The target was a DUF6705 domain-containing protein from Chryseobacterium, with this sequence: MKKNTFLYLIIILFSISCKAQQYPLDTDYKTIPNYSYLKDTNNSLLPYVGNWKATYSGNEIILKIEKTDNHFRNFNIKKFYEDVLFMHYIIKNQQGNIVESTMNINTTDSNIISDMIFPSDNLISFTYTGGQCTVGWGSINLKMIDSTHFQWNYQPESTIITNKNCPDYPTGGITINLPYNPDYVDLVFTKQ

The starting design was a 64-residue minibinder: MSLKFTLRRLGDDVYEIVSDDGEITVTLYRDGDDLVLYHNDGRRAKMPRDELEEAPDYVQEHFL

Modelled complex:
Amino acid sequence: MKKNTFLYLIIILFSISCKAQQYPLDTDYKTIPNYSYLKDTNNSLLPYVGNWKATYSGNEIILKIEKTDNHFRNFNIKKFYEDVLFMHYIIKNQQGNIVESTMNINTTDSNIISDMIFPSDNLISFTYTGGQCTVGWGSINLKMIDSTHFQWNYQPESTIITNKNCPDYPTGGITINLPYNPDYVDLVFTKQ
Amino acid sequence: MSLKFTLRRLGDDVYEIVSDDGEITVTLYRDGDDLVLYHNDGRRAKMPRDELEEAPDYVQEHFL
Repeated sequence: MKKNTFLYLIIILFSISCKAQQYPLDTDYKTIPNYSYLKDTNNSLLPYVGNWKATYSGNEIILKIEKTDNHFRNFNIKKFYEDVLFMHYIIKNQQGNIVESTMNINTTDSNIISDMIFPSDNLISFTYTGGQCTVGWGSINLKMIDSTHFQWNYQPESTIITNKNCPDYPTGGITINLPYNPDYVDLVFTKQ
Repeated sequence: MSLKFTLRRLGDDVYEIVSDDGEITVTLYRDGDDLVLYHNDGRRAKMPRDELEEAPDYVQEHFL
């Protein structure tokens, strides 16, 4: 093999390896090589994108759901790219006063990011990292009913509060303002 | 009398808390600066990673 031919083969191999390996979005990230790309080739995320509204006990909540392609995930021992949804919300009470809003947070700084999609079940899960002192962290599941309605189910998990991790813990506790189960099982949101 | 809990290390960033009657097992995994606690009944909780040594007391007090 000529010297220039060997160098040309090496360049071709590097060029091929510059492409990220792509996998379906619903692939288990633990099974893929680092820096692979979980891509939404079937547009399974698209139906959830937009502004969605629900009312519950006189309150109004509006969600803003946005798609971000090729988002980098770093889970220490596994680093990869994936297409994701980020969720922001604003909650107003009966008087129209804002109870809580994440609408001003940059999209990729949102504490609500998509985790897994189950297209055959019309279902997507999000991870919520929690609010103050990580209180309320848990899963948010959306199930499409039709193109303009989905069911919302949010299950907060426990947070162990210590003087070290939450020195400003209020005497009355920390309120979770998002509608959560069991009080608001299958809360229906309507696309705006 | 309350149950006693023993903390042991299972591997890198993996721990276990077991009640002395063996009926309660809590597995702890690292998640960044947190430990996620998995109770054998399916419940989950989070605590600060740097408070690992206090975890048996936290399980007894807050996660039974």

The site lay in the target's loops, around W137 and the stretch from E157 to N165. The binder's fifth strand ran along this stretch, with R44 and K46 making backbone hydrogen bonds to it. Nearby, the binder's D50 and E51 met target K164 from a loop, and its helix laid Y58 against target I160 and T162. All structures and outcomes here were computed, and none was measured in an assay.

The first step was R44K, in the fifth strand, and predicted affinity rose relative to the starting design. The arginine had rested against target W137 and E157, with a salt bridge to E157 and a backbone hydrogen bond to S158. Lysine kept the positive charge but retained only the packing against E157. Elsewhere, binder R30 gained contact with target N76, and binder H62 with target I160. A shift in the overall fit may have helped, since the local losses did not explain the gain. R44K was carried forward.

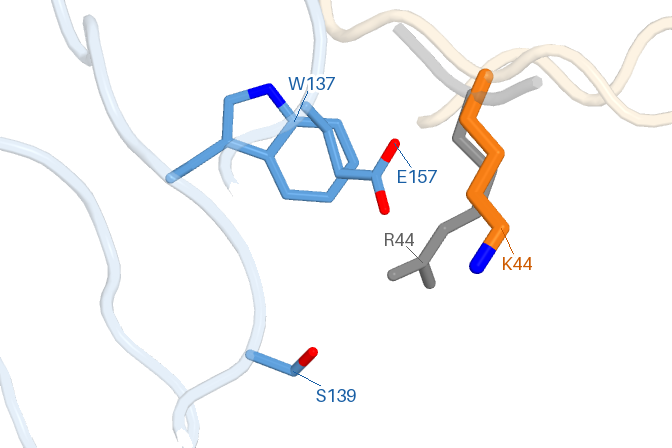
R44K is shown near target W137, S139 and E157, with the old side chain in gray, the new one in orange and target residues in blue. These views use one predicted model apiece and draw its polar contacts as dashes; some don't hold up in repeat predictions, and the text doesn't count them.

In the next step, D34H left the modelled binder about as sticky as the best design so far. The aspartate, in the fourth strand, had only grazed target T134. Histidine formed a hydrogen bond with it, and binder K44 settled against target W137. These extra contacts brought no clear benefit, so D34 stayed.

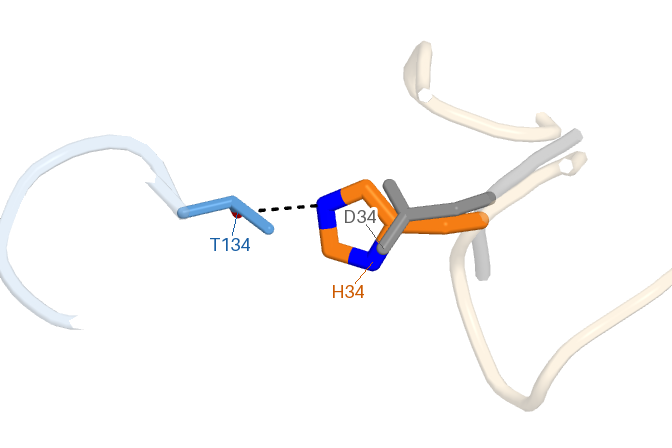
D34H is shown beside target T134.

The Y58V substitution, in the helix, hurt predicted binding. Tyrosine had covered target I160 and T162, whereas the valine variant could not be placed reliably on the target. Valine is much shorter and branches at its first side-chain carbon, so it may have lacked reach or suited the helix poorly. It was dropped.

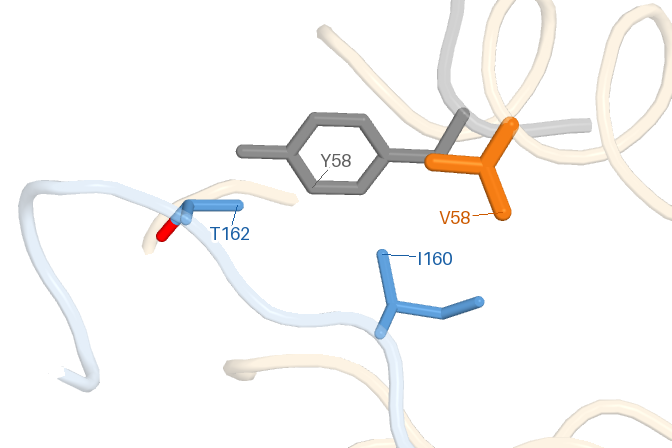
Y58V is shown with target I160 and T162.

Here is what D13H did to the binder: it lowered computed affinity. This loop aspartate had brushed target N76, while histidine found no lasting partner. Binder R30 also lost its contact with N76, although K44 gained packing against target W137 and a backbone hydrogen bond with S158. The losses around N76 may have outweighed those gains, and D13 was retained.

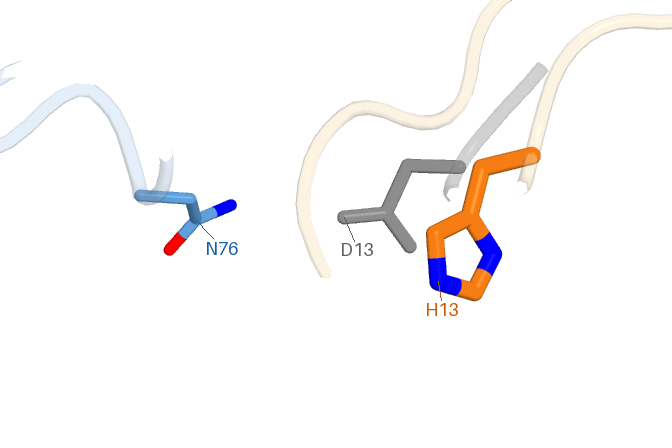
D13H is shown near target N76.

With H62F, the binder's predicted hold was essentially unchanged. Both rings leaned on target I160 from the helix, and binder K44 picked up target W137. The greasier phenylalanine apparently offered I160 little that histidine did not already supply, so H62 remained.

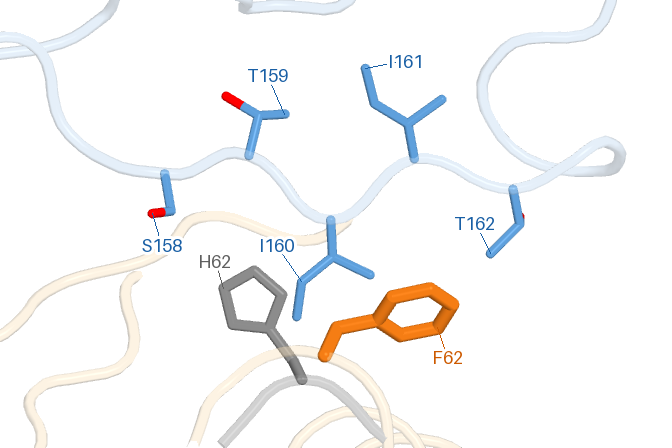
H62F is shown alongside target residues S158 through T162.

For the E51D variant, expected affinity fell below that of the best design so far. The loop glutamate had lain against target K164, and the shorter aspartate made a salt bridge with it. Binder K44 gained contact with target W137, while binder R30 lost target N76. Charged groups must shed water to pair up, which may be why the new bridge did not pay off. E51 stayed.

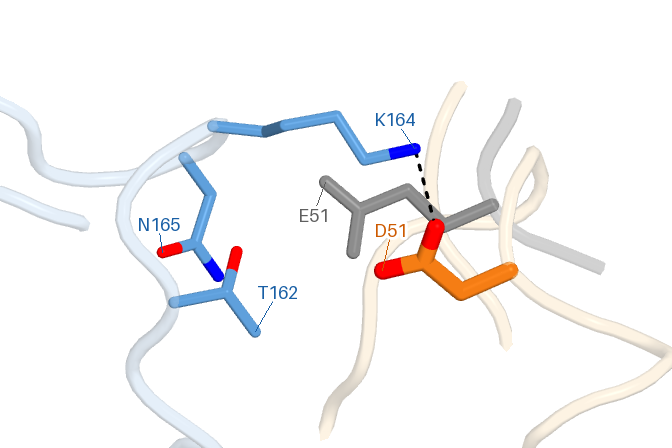
E51D is shown with target T162, K164 and N165.

The paired substitutions L37F and K46Q hurt predicted binding badly. L37, in the fourth strand, had made only glancing contact with target I160. K46 had been far more involved, lying against target T134 and W137 while its backbone bonded to S158 and I160. The variant had no trustworthy bound arrangement. Losing the lysine was a plausible cause, but the bulkier phenylalanine could also have disturbed the binder. Neither was kept.

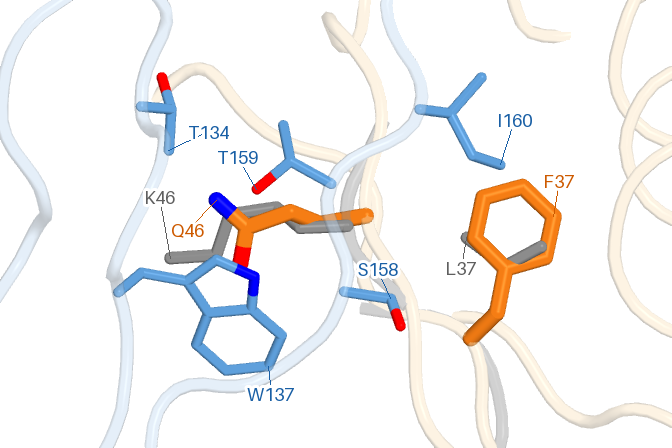
K46Q and L37F are laid onto the earlier design's pose, with target T134, W137, S158, T159 and I160.

Here is what Y58L did: it raised predicted affinity. Leucine preserved the helix's contacts with target I160 and T162, and binder E51 gained a hydrogen bond to target N165. Leucine reaches farther than valine and is more comfortable in a helix, and it may have fitted this patch more neatly than the large tyrosine ring. Y58L joined R44K in the best design so far.

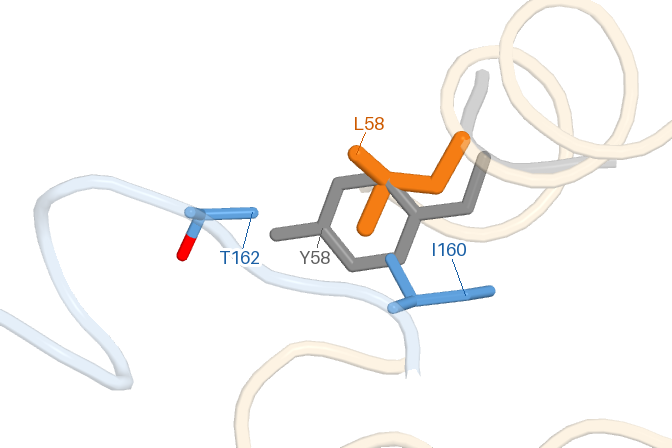
Y58L is shown with target I160 and T162.

With K46Y, the modelled hold on the target loosened sharply. Lysine had lain along target T134 and W137, with backbone bonds to S158 and I160, but the tyrosine variant yielded no dependable placement. This time the loss could be assigned to position 46 alone. A slender, positively charged chain can lie well against a tryptophan ring, and a rigid, neutral tyrosine may have been unable to do so while the backbones stayed paired. K46 was retained.

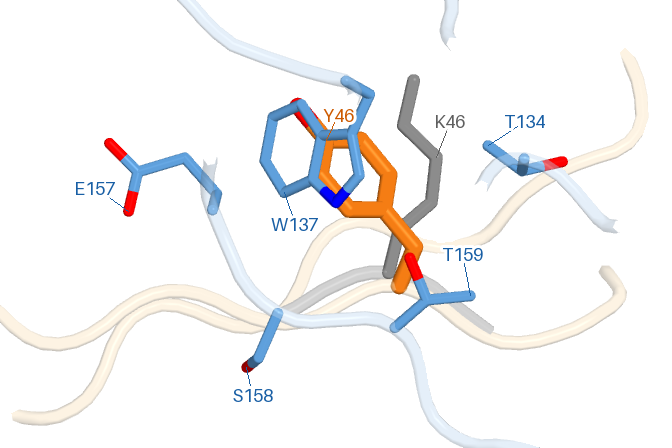
K46Y is laid onto the earlier design's pose, with target T134, W137, E157, S158 and T159.

For the variant combining Y15W and P48A, computed affinity rose. Position 15, in the second strand, had no persistent contact with the target before or after. In the fifth strand, proline had pressed against target N165, which alanine only skimmed, and binder E51 gained packing against target T162. Removing proline might have relaxed the backbone leading into the loop, or tryptophan might have steadied the fold, but the step did not separate their effects. Both were carried forward.

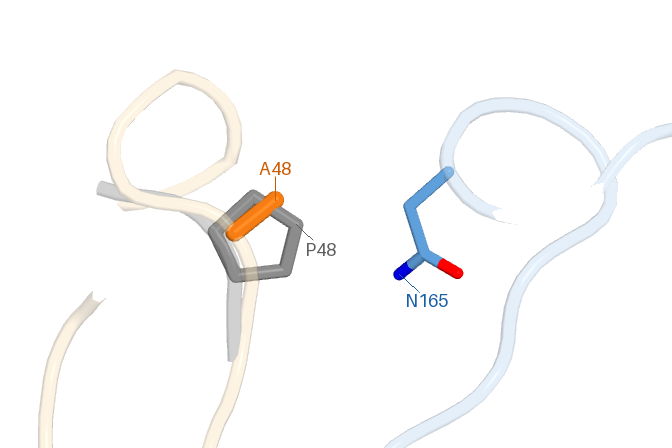
P48A is shown beside target N165.

Together, K44Q and K46Y made the binder far less sticky in the prediction. Both lysines had contacted target W137. K44 had also touched target E157 and made a backbone hydrogen bond to S158, while K46 had paired with the backbone of S158 and I160. With two positive charges gone from the strand, no convincing bound position emerged. K46Y had already been very damaging alone, so little could be inferred about K44Q. Both lysines stayed.

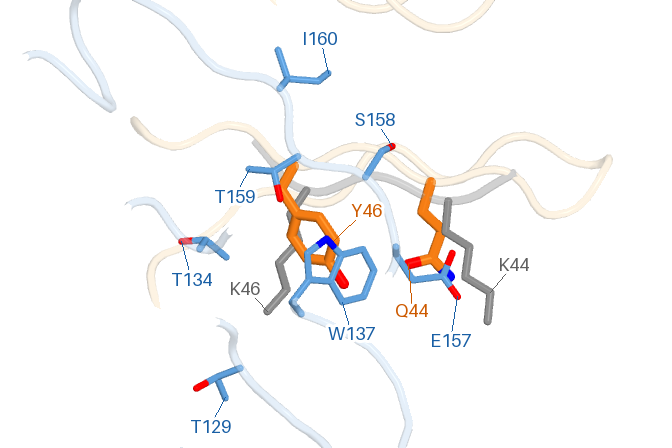
K46Y and K44Q are laid onto the earlier design's pose, with target T129, T134, W137 and E157 through I160.

The combination of R30F and L58I greatly weakened predicted binding. In the third strand, arginine's faint contact with target N76 disappeared. In the helix, isoleucine kept target I160 but lost T162. Binder V36 also lost target W137, and K44 its backbone bond to target S158, while binder A45 and A48 gained contacts with target S158 and N165, respectively. Isoleucine branches close to the backbone as valine does, suggesting a shared problem at position 58, though R30F could have contributed. The pair was discarded.

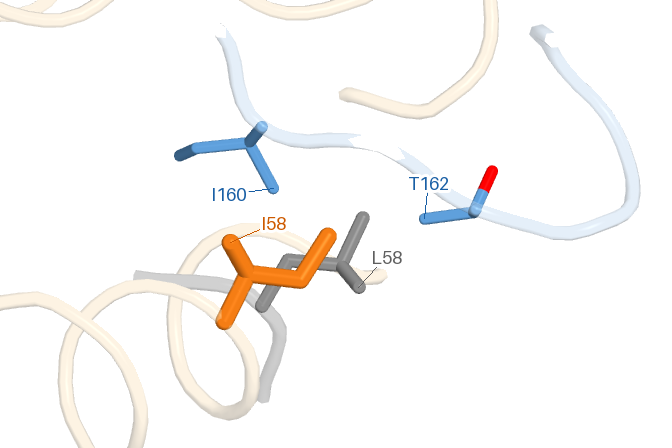
L58I is shown with target I160 and T162.

As for S2H, it kept expected affinity about level. Neither side chain engaged the target consistently from this loop at the start of the binder, which fitted the neutral result. S2 remained.

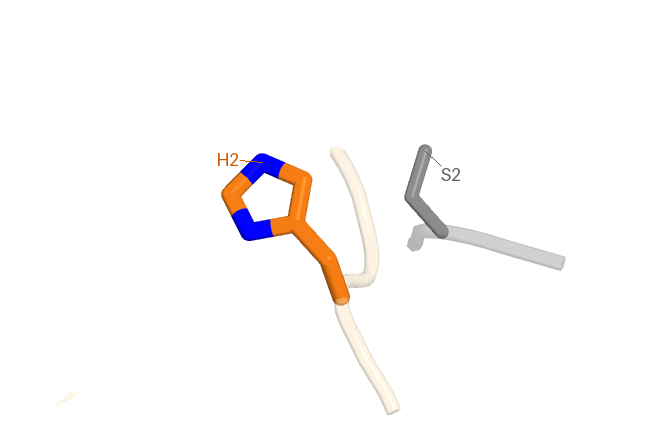
S2H is shown with the old binder laid onto the new pose and no target residue close enough to draw.

With V36Y and E51Q, the predicted hold loosened greatly. Tyrosine, in the fourth strand, still met target W137 as valine had. Glutamine kept the hydrogen bond to target T162 and the packing against T162 and K164, but lost the bond to N165. Binder K44 and H62 both lost their hydrogen bonds to target S158. Extra bulk beside W137 may have displaced the binder, or the missing negative charge near K164 may have mattered. Neither substitution was adopted.

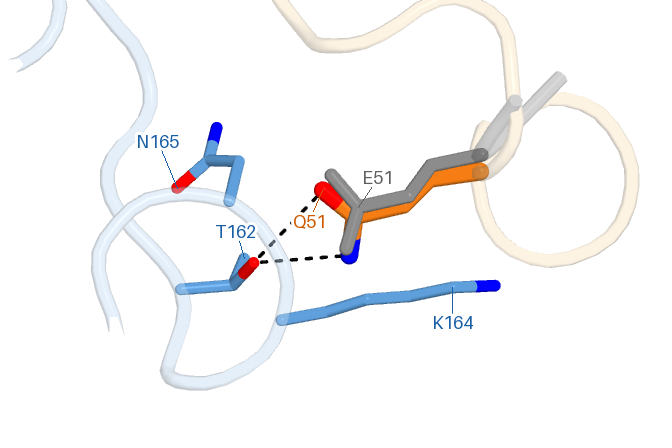
E51Q is shown with target T162, K164 and N165.

For the variant with D34N and A45V, modelled affinity fell. Asparagine, like aspartate, hardly reached target T134. In the fifth strand, valine extended alanine's contact with target I160 to include S158 and T159, and binder D50 gained a backbone hydrogen bond to target K164. However, binder K44 and H62 again lost their bonds to S158. The larger side chain may have crowded the strand, although it was never tried alone. Both substitutions were left out.

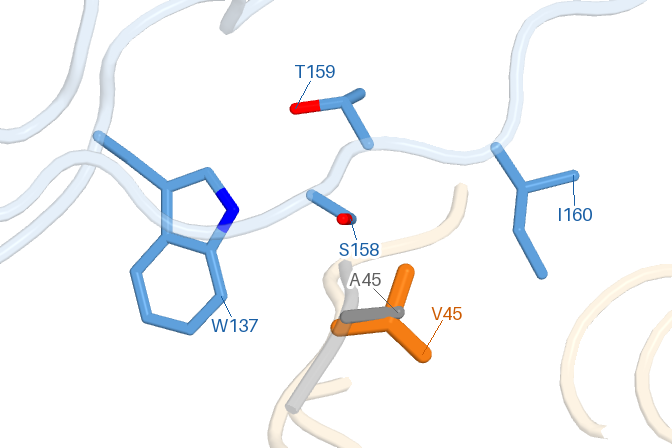
A45V is shown with target W137, S158, T159 and I160.

The best design overall carried R44K, Y58L, Y15W and P48A. It had a confidently modelled interface and was predicted to bind far better than the start.

Its sequence was: MSLKFTLRRLGDDVWEIVSDDGEITVTLYRDGDDLVLYHNDGRKAKMARDELEEAPDLVQEHFL

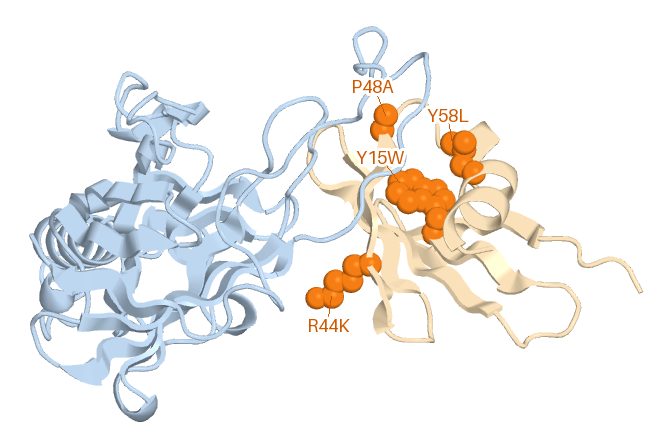
The whole final complex is shown with the target in pale blue, the binder in pale orange and the side chains that differ from the start as orange spheres.

Against this target, the predictions favored a binder strand at positions 44 to 47 that bonded through backbone atoms to target S158 and I160. Lysine was preferred over arginine at binder position 44 and strongly over tyrosine at 46, and both lysines joined V36 around target W137. Target I160 was covered by the binder's A45, M47, L58 and H62. Leucine was the best residue tried at 58, while either histidine or phenylalanine served at 62. At binder position 51, the preference was for glutamate, long enough to reach target T162, K164 and N165, and at 13 it was for aspartate, near target N76. The binder's W15 and A48 were supported only as a pair.

The predictions argued against replacing binder K46, shortening E51, or putting histidine at 13 or valine at 58. Less certainly, because the substitutions came in pairs, they also disfavored isoleucine at 58, glutamine at 51 and extra bulk at 36, 37 or 45. An added hydrogen bond or salt bridge did not by itself promise better predicted binding, and the favored design kept its strand seated with close packing around target W137 and I160.